Biochemist: An aspartate on a helix of our target, a monooxygenase from Hyphomicrobiales, sits amid the loops of an antibody Fv.

The target sequence is: MIAEMVMFQLPAGMSRDDVLAAAYDTVPGWQANGDLLRKHYLLDEDNRTYGFYLWRSREAAERAHGSEFRQRVRERFGCEPSISYYDALLVLDNLNGEVSEDLGGPVSAP

The starting antibody is: VH: EVQLVQSGAEVKKPGESLKISCKASGYDFSDVWLGWVRQMPGKGLEWMGIILVQFDVTRYSPSFQGQVTISADKSISTAYLQWSSLKASDTAMYYCARRLSEESYFKYWGQGTLVTVSS VL: DIQMTQSPSSLSASVGDRVTITCQASQDVVRFLNWYQQKPGKAPKLLIYDASSLQTGVPSRFSGSGSGTDFTLTISSLQPEDIATYYCQQGLLLFLLTFGQGTKVEIK

Structure prediction before any mutation:
Amino acid sequence: MIAEMVMFQLPAGMSRDDVLAAAYDTVPGWQANGDLLRKHYLLDEDNRTYGFYLWRSREAAERAHGSEFRQRVRERFGCEPSISYYDALLVLDNLNGEVSEDLGGPVSAP
Amino acid sequence: EVQLVQSGAEVKKPGESLKISCKASGYDFSDVWLGWVRQMPGKGLEWMGIILVQFDVTRYSPSFQGQVTISADKSISTAYLQWSSLKASDTAMYYCARRLSEESYFKYWGQGTLVTVSS
Amino acid sequence: DIQMTQSPSSLSASVGDRVTITCQASQDVVRFLNWYQQKPGKAPKLLIYDASSLQTGVPSRFSGSGSGTDFTLTISSLQPEDIATYYCQQGLLLFLLTFGQGTKVEIK
Repeated sequence: MIAEMVMFQLPAGMSRDDVLAAAYDTVPGWQANGDLLRKHYLLDEDNRTYGFYLWRSREAAERAHGSEFRQRVRERFGCEPSISYYDALLVLDNLNGEVSEDLGGPVSAP
Repeated sequence: EVQLVQSGAEVKKPGESLKISCKASGYDFSDVWLGWVRQMPGKGLEWMGIILVQFDVTRYSPSFQGQVTISADKSISTAYLQWSSLKASDTAMYYCARRLSEESYFKYWGQGTLVTVSS
Repeated sequence: DIQMTQSPSSLSASVGDRVTITCQASQDVVRFLNWYQQKPGKAPKLLIYDASSLQTGVPSRFSGSGSGTDFTLTISSLQPEDIATYYCQQGLLLFLLTFGQGTKVEIK
């Protein structure tokens, strides 16, 4: 299981509600990606947006966040996204009472 | 094929309430982004707001914030535009339009709903 | 709000003429500029998206160009069925959309 952190700077004119609406705009595409196990959409006090992803594989993450994605971020927001990868060791989920080394379910057909 | 079917023309008096609808069909997905556009007689197009029907997430143009209510019923993929108290200046053609995720443009448009408000 | 200004407001041209309509944004919209055609009594129809991409089913006589603040819609050879009002629309921030005021095109 691979964790990925994707960060980029949003324009100062985008409110929290604008950012949230834009996040919802991406949800259908991510729901269709069978290699994505979890995504957290994050926003900090400086209007940086973070996507924290848990992936079945690094290859799936790199396909989703390749040159086309980076081009879209540059065009829309005028910045280069920062991308970091981690070996995701363990997920503790107190809300659902679960501890997992692998969140993986059935692999979605491409 | 994506299709947008709007409710029929309305003739109303000032102060009356109104709710018009836009039903989306022909999708493989349950998710629908529907925007509303006003066109006053002899005038251009004005964006009013948009809704993601599945999650009931709305965004309004600043000019229309607080003037109308955009809502949806996701079980029938239908968006609504609603006035609590119509004014004569609300006389216009109202279009719904659909865009795909992450696009900046509206590919699919409804046929329009003419709203006439007169005493 | 990003203001969109179209020029001219109206024009009259002969069949076969090259027609050019311009759209100016009050700030940089990169390439997120779209063009619509609206015939009398009909809903708008997408012609050009993202400055220069031709929508499926739109005749090749239509083309779009520009980036940043200045954009152009060109009809290389005006046809009778091209009588309409044309609108530009910016979509830089997805939810803060604005339309130009429109350009009415007529046949002489």

How do they meet?

Structural biologist: Every effect on binding we discuss is a computational prediction, as is every structure, and none is measured. Numbering runs sequentially along each chain. That aspartate, Asp25, forms a salt bridge with heavy-chain Arg99 and hydrogen bonds with heavy-chain Trp33 and the backbone of heavy-chain Glu102. The heavy chain follows the target from Asp17 to Pro28, while the light chain covers Glu75 and Arg76 on another target helix.

Biochemist: What happens with heavy-chain L100Y and S101N?

Structural biologist: Leu100 has no lasting contact, and Ser101 hydrogen-bonds to the backbone of target Asp25. Affinity is expected to stay about the same, so the starting antibody remains the working design. Asn101 keeps that bond and adds some packing, while Tyr100 finds no steady partner.

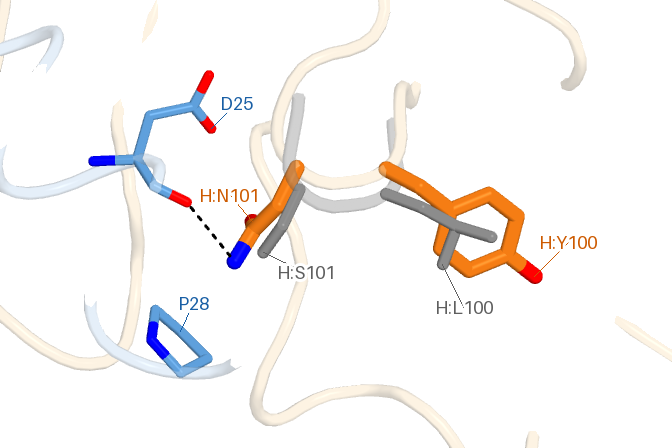
Heavy-chain S101N and L100Y, with old side chains gray, new ones orange, and target Asp25 and Pro28 blue. Throughout, dashed lines are the polar contacts of just the one model drawn; the text follows the consensus of the predictions, so the two can differ.

Biochemist: And heavy-chain F55Y with light-chain F32Y?

Structural biologist: Phe55 lies against target Tyr24 and Val27, and Phe32 against target Glu75 and Arg76. This mutant is expected to enhance affinity and becomes the working design. Tyr55 keeps Tyr24, and Tyr32 keeps Arg76 while hydrogen-bonding to Glu75, although light-chain Gly91 loses its backbone bond to Arg76. A hydroxyl suits a carboxylate, which may explain the gain, but neither mutation is isolated.

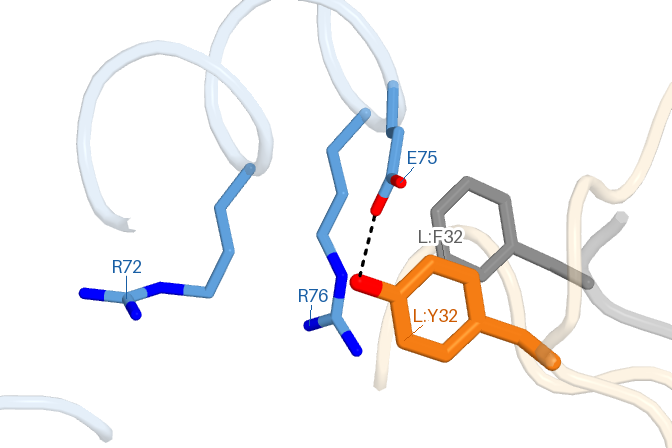
Light-chain F32Y with target Arg72, Glu75 and Arg76.

Biochemist: What about light-chain L93F?

Structural biologist: Leu93 only grazes target Arg76 and Phe77. Predicted affinity hardly moves, and leucine stays. The ring reaches target Pro11, Met14 and Phe77, but packing lost elsewhere, at target Asp18 and Arg76, may offset that.

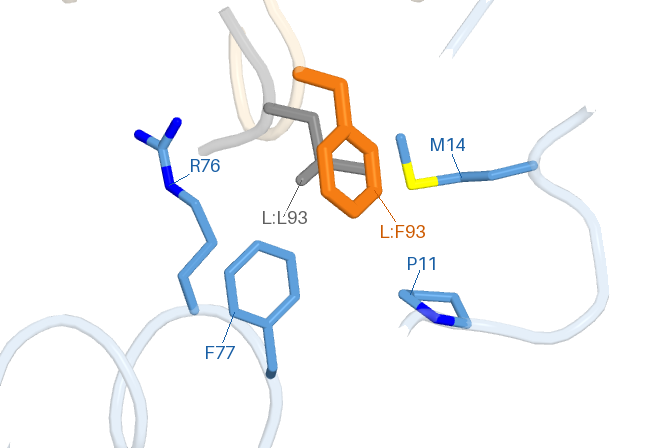
Light-chain L93F with target Pro11, Met14, Arg76 and Phe77.

Biochemist: And next door, light-chain L94F?

Structural biologist: Leu94 rests on target Arg76. Enhanced affinity is expected, so the mutation joins the working design. Phe94 lies over target Ala21, Ala22 and Asp25, taking over the alanines from light-chain Phe95. Their small side chains probably leave room for a broad ring to settle against the helix.

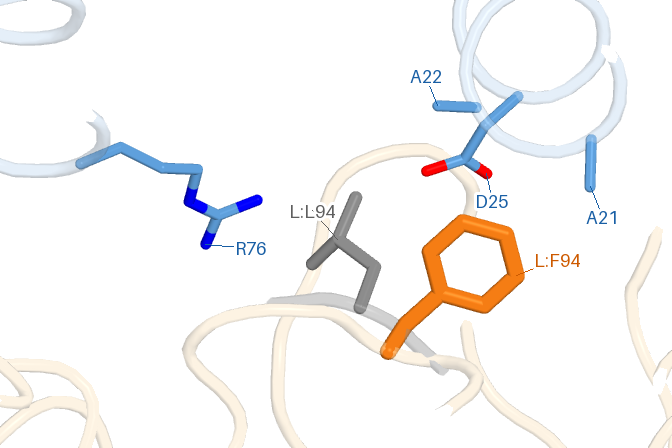
Light-chain L94F with target Ala21, Ala22, Asp25 and Arg76.

Biochemist: How do light-chain R31P and Y32G fare?

Structural biologist: Arg31 forms a salt bridge with target Glu75, and Tyr32 leans on target Arg76. Together the mutations are expected to reduce affinity greatly. Pro31 touches Glu75 without pairing charges, and Gly32 has no stable contact. Lost side-chain interactions, an altered loop shape, or both could be responsible.

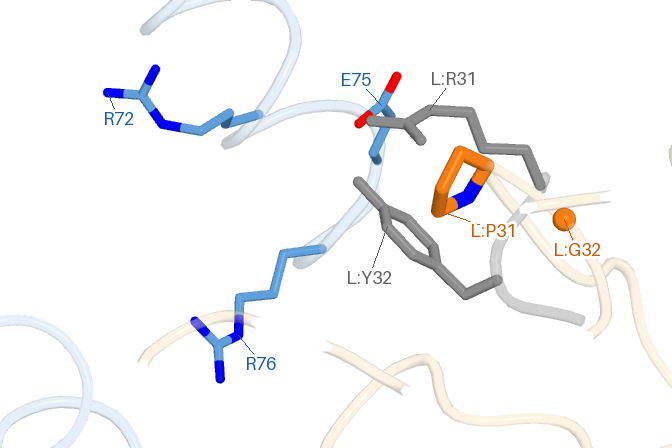
Light-chain Y32G and R31P with target Arg72, Glu75 and Arg76.

Biochemist: What does light-chain F95I do?

Structural biologist: Phe95 now covers target Met14 and Asp18. The prediction is reduced affinity. Ile95 touches target Asp18 and Ala21 but misses Met14, and light-chain Phe94 trades Ala21 for target Arg76. The ring's longer reach toward the methionine may be what matters.

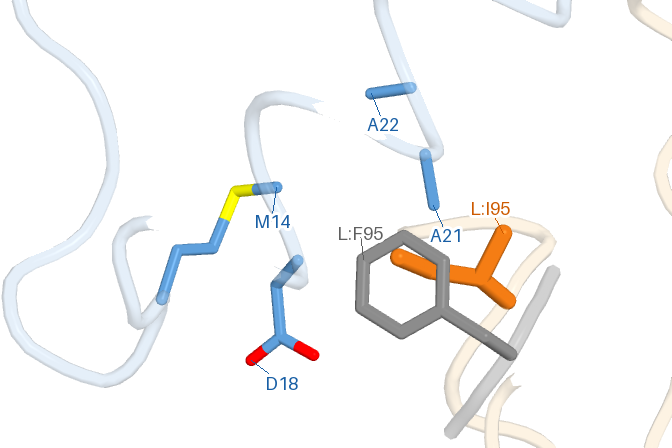
Light-chain F95I with target Met14, Asp18, Ala21 and Ala22.

Biochemist: And heavy-chain R59L with light-chain Y32D?

Structural biologist: Arg59 runs along target Asp17, Asp18 and Ala21, forming a salt bridge with Asp18, while Tyr32 meets target Arg76. A large reduction in affinity is expected. Leu59 retains only Ala21, and Asp32 pairs with Arg76. That new bridge apparently cannot repay the loss of the old bridge and the ring, though the blame cannot be divided.

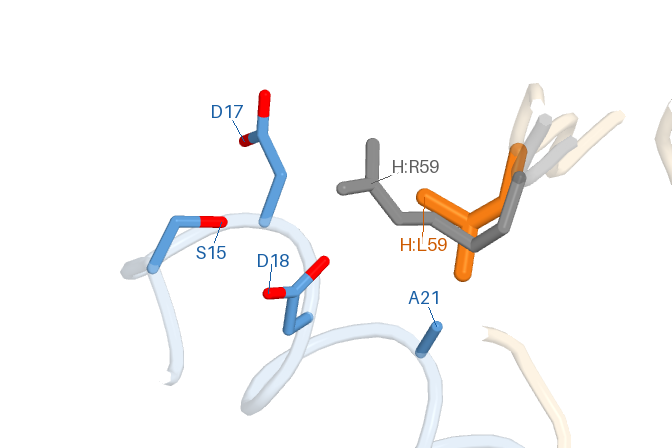
Heavy-chain R59L with target Ser15, Asp17, Asp18 and Ala21.

Biochemist: What about heavy-chain W33A and E102H?

Structural biologist: Trp33 contacts target Ala21 and Asp25, Glu102 contacts target Asp25 and Thr26, and both hydrogen-bond to Asp25. This mutant is expected to reduce affinity sharply. His102 preserves the backbone bond and the Thr26 contact, whereas Ala33 holds nothing. Losing the indole is the likelier cause, despite new contacts by neighbours.

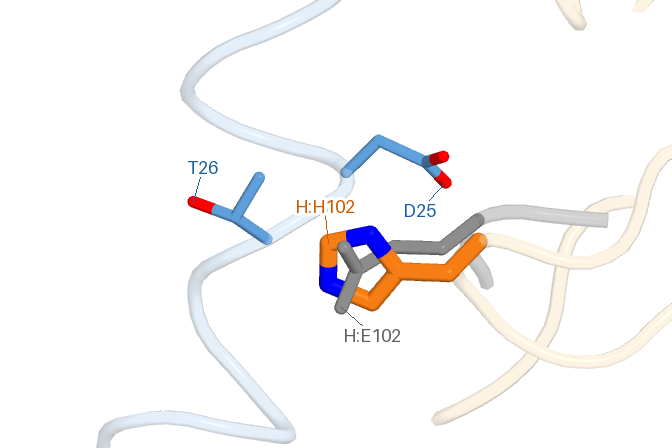
Heavy-chain E102H with target Asp25 and Thr26.

Biochemist: How about heavy-chain S101M?

Structural biologist: In the working design, Ser101 just brushes target Asp25 and Pro28. No real change in affinity is expected, so serine stays. Methionine presses against both, but heavy-chain Trp33 loses its packing with Asp25, perhaps an even exchange.

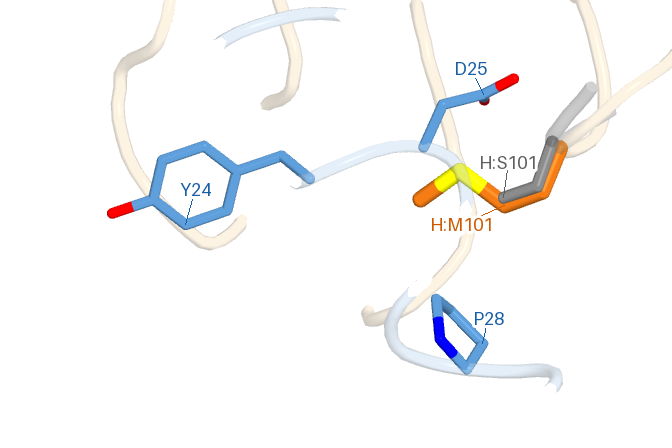
Heavy-chain S101M with target Tyr24, Asp25 and Pro28.

Biochemist: And heavy-chain S101G?

Structural biologist: Replacing that same lightly engaged serine with glycine is expected to reduce affinity. Gly101 scarcely reaches target Asp25, and heavy-chain Glu102 loses its backbone bond there. Since asparagine and methionine are tolerated, glycine's flexibility may be unsettling the loop.

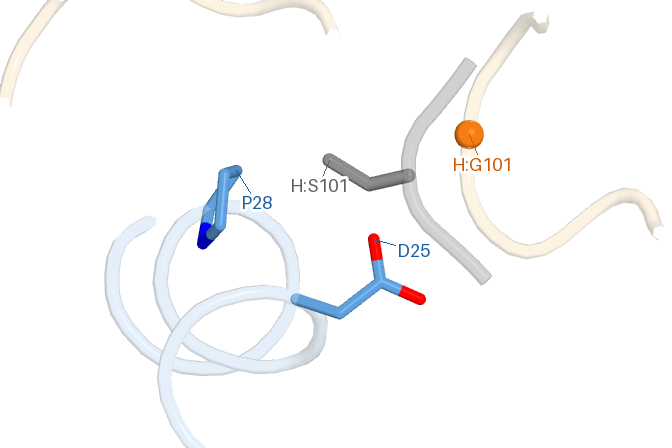
Heavy-chain S101G with target Asp25 and Pro28.

Biochemist: What comes of heavy-chain S104E?

Structural biologist: Ser104 sits at the fringe of target Arg76. Expected affinity is essentially unchanged, and the mutation is left behind. Glu104 does gain packing and a salt bridge with Arg76, but stripping water from charges and immobilizing a long side chain may cancel the benefit.

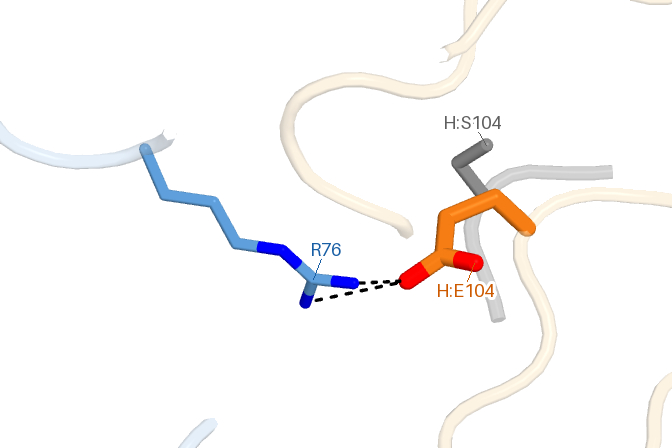
Heavy-chain S104E with target Arg76.

Biochemist: And light-chain Y32N with L92I?

Structural biologist: Both original residues nestle against target Arg76. Affinity is predicted to hold level, so the working design stands. Asn32 and the Ile92 backbone hydrogen-bond to Arg76, and Ile92 reaches target Pro11. Possibly balancing this, light-chain Arg31 loses its salt bridge and light-chain Phe94 loses part of its hold on the helix.

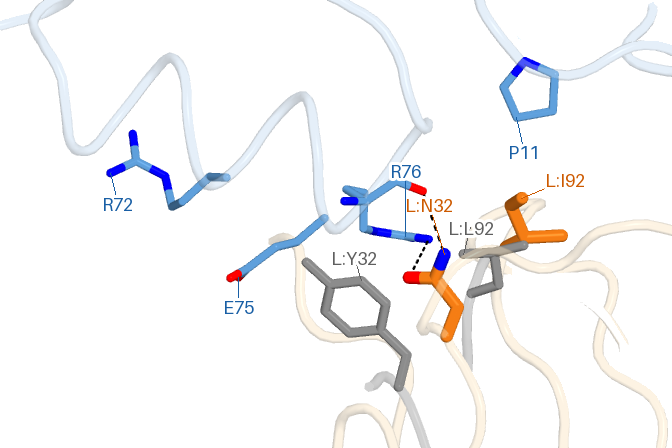
Light-chain Y32N and L92I with target Pro11, Arg72, Glu75 and Arg76.

Biochemist: What about heavy-chain Y55L?

Structural biologist: Tyr55 sits against target Tyr24. Greatly reduced affinity is expected. Leucine still touches Tyr24, so the contacts alone do not explain it. Perhaps a flat ring, as in phenylalanine or tyrosine, fits that aromatic partner better than a branched chain.

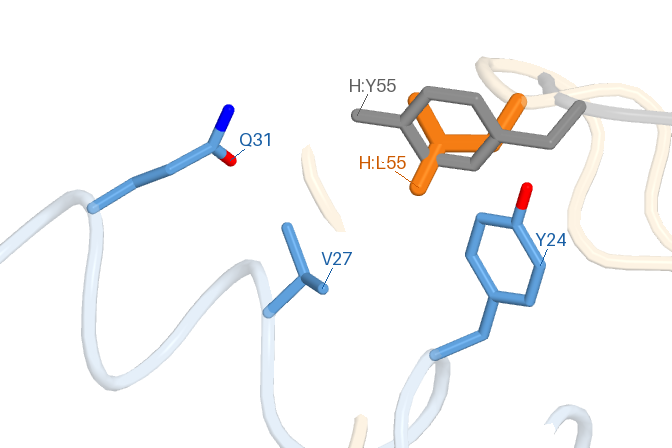
Heavy-chain Y55L with target Tyr24, Val27 and Gln31.

Biochemist: How do light-chain R31Y and F94M compare?

Structural biologist: Arg31 pairs with target Glu75, and Phe94 spans target Ala21, Ala22 and Asp25. The combination is expected to reduce affinity. Tyr31 offers Glu75 a hydrogen bond and packing in place of the salt bridge, and Met94 misses Ala21. Either change could contribute.

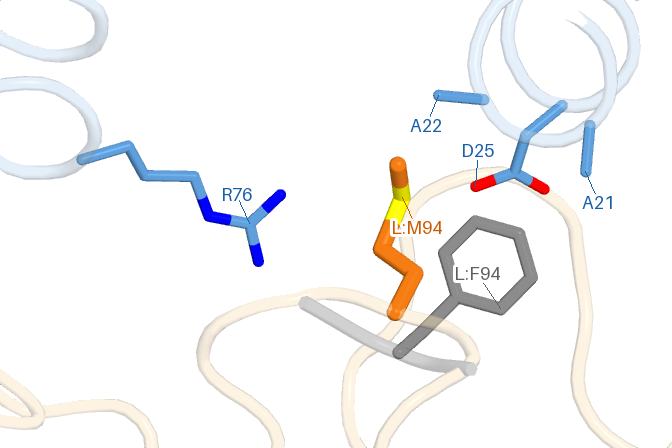
Light-chain F94M with target Ala21, Ala22, Asp25 and Arg76.

Biochemist: And heavy-chain R59K?

Structural biologist: Arg59 touches target Asp17 and Ala21 and bridges to Asp18. The prediction shows little difference in affinity, and arginine stays. Lysine gives up Asp17 but keeps Ala21 and the bridge, suggesting that positive charge matters more than exact shape.

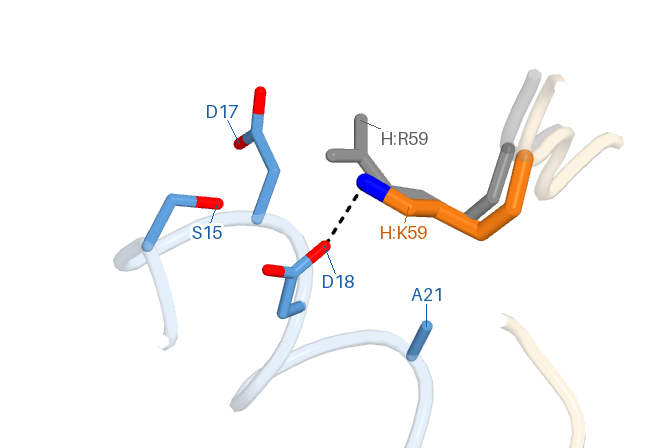
Heavy-chain R59K with target Ser15, Asp17, Asp18 and Ala21.

Biochemist: What happens with heavy-chain D31N and S104D?

Structural biologist: Asp31 now has no consistent contact, and Ser104 only skims target Arg76. The pair is expected to enhance affinity and enters the working design. Asn31 settles on target Pro28, while Asp104 remains marginal to Arg76. Heavy-chain Ser101 and light-chain Leu93 also close in on target Asp25 and Phe77, respectively. Removing a negative charge near an acidic helix may help, as may distant attraction between Asp104 and Arg76, but their shares are unknown.

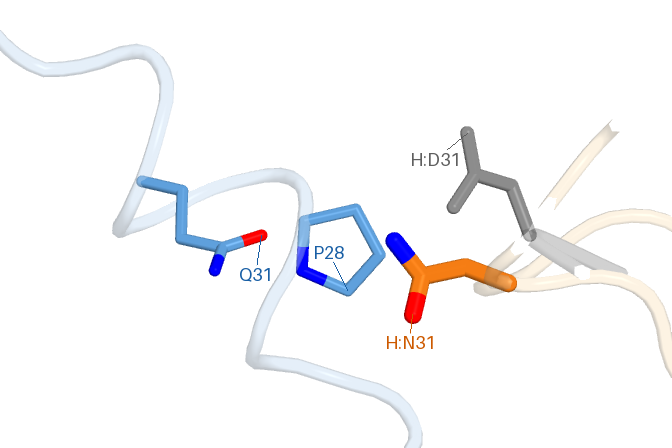
Heavy-chain D31N with target Pro28 and Gln31.

Biochemist: And heavy-chain Y55W with R59Y?

Structural biologist: Tyr55 meets target Tyr24, and Arg59 meets target Asp17, Asp18 and Ala21. Affinity is expected to be much reduced. Trp55 keeps Tyr24 and adds target Val27, but Tyr59 merely touches Asp18, and heavy-chain Trp33 and Val57 lose Ala21. The missing salt bridge is a plausible cause, though tryptophan's bulk could also hurt.

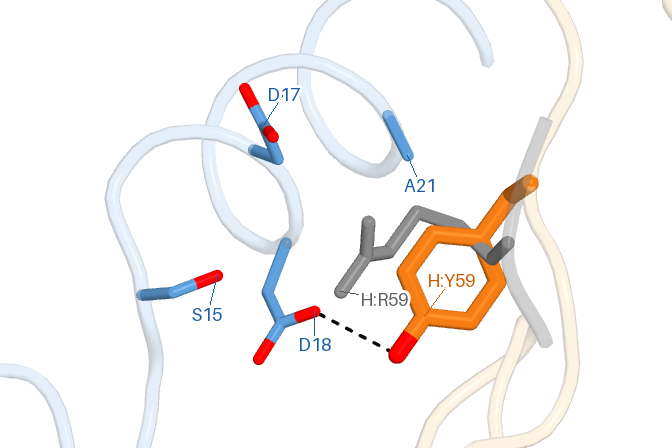
Heavy-chain R59Y with target Ser15, Asp17, Asp18 and Ala21.

Biochemist: Which design comes out best?

Structural biologist: The one carrying heavy-chain D31N, F55Y and S104D with light-chain F32Y and L94F. These are expected to enhance affinity greatly over the start, with moderate confidence in the modelled interface.

Its sequence is: VH: EVQLVQSGAEVKKPGESLKISCKASGYDFSNVWLGWVRQMPGKGLEWMGIILVQYDVTRYSPSFQGQVTISADKSISTAYLQWSSLKASDTAMYYCARRLSEEDYFKYWGQGTLVTVSS VL: DIQMTQSPSSLSASVGDRVTITCQASQDVVRYLNWYQQKPGKAPKLLIYDASSLQTGVPSRFSGSGSGTDFTLTISSLQPEDIATYYCQQGLLFFLLTFGQGTKVEIK

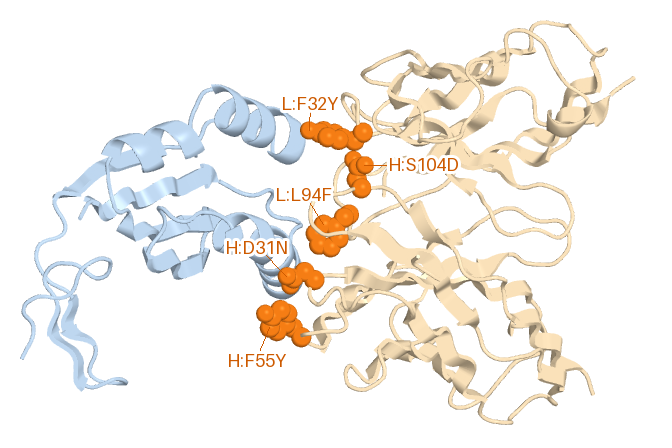
The final complex, with the target pale blue, the antibody pale orange, and side chains that differ from the start as orange spheres.

Biochemist: So what does this target want from a binder?

Structural biologist: The predictions favor matching its acidic helix with positive charges and hydrogen-bond donors. In the heavy chain, that means Trp33, Arg99 and the backbone at 102 around target Asp25, and arginine or lysine at 59 facing target Asp18.

They also favor rings: heavy-chain Tyr55 on target Tyr24, light-chain Phe94 over target Ala21 and Ala22, and light-chain Phe95 on target Met14. Light-chain Arg31 and Tyr32 suit target Glu75 and Arg76, although light-chain Asn32 is tolerated alongside Ile92. At the margins, heavy-chain Asn31 and Asp104 are favored as a pair.

They argue against trading those rings for leucine or isoleucine at heavy-chain 55 or light-chain 95, against glycine at heavy-chain 101 and, judging from paired mutations, against removing heavy-chain Trp33 or the charge at heavy-chain 59. An extra contact alone need not raise predicted affinity, especially when it displaces another.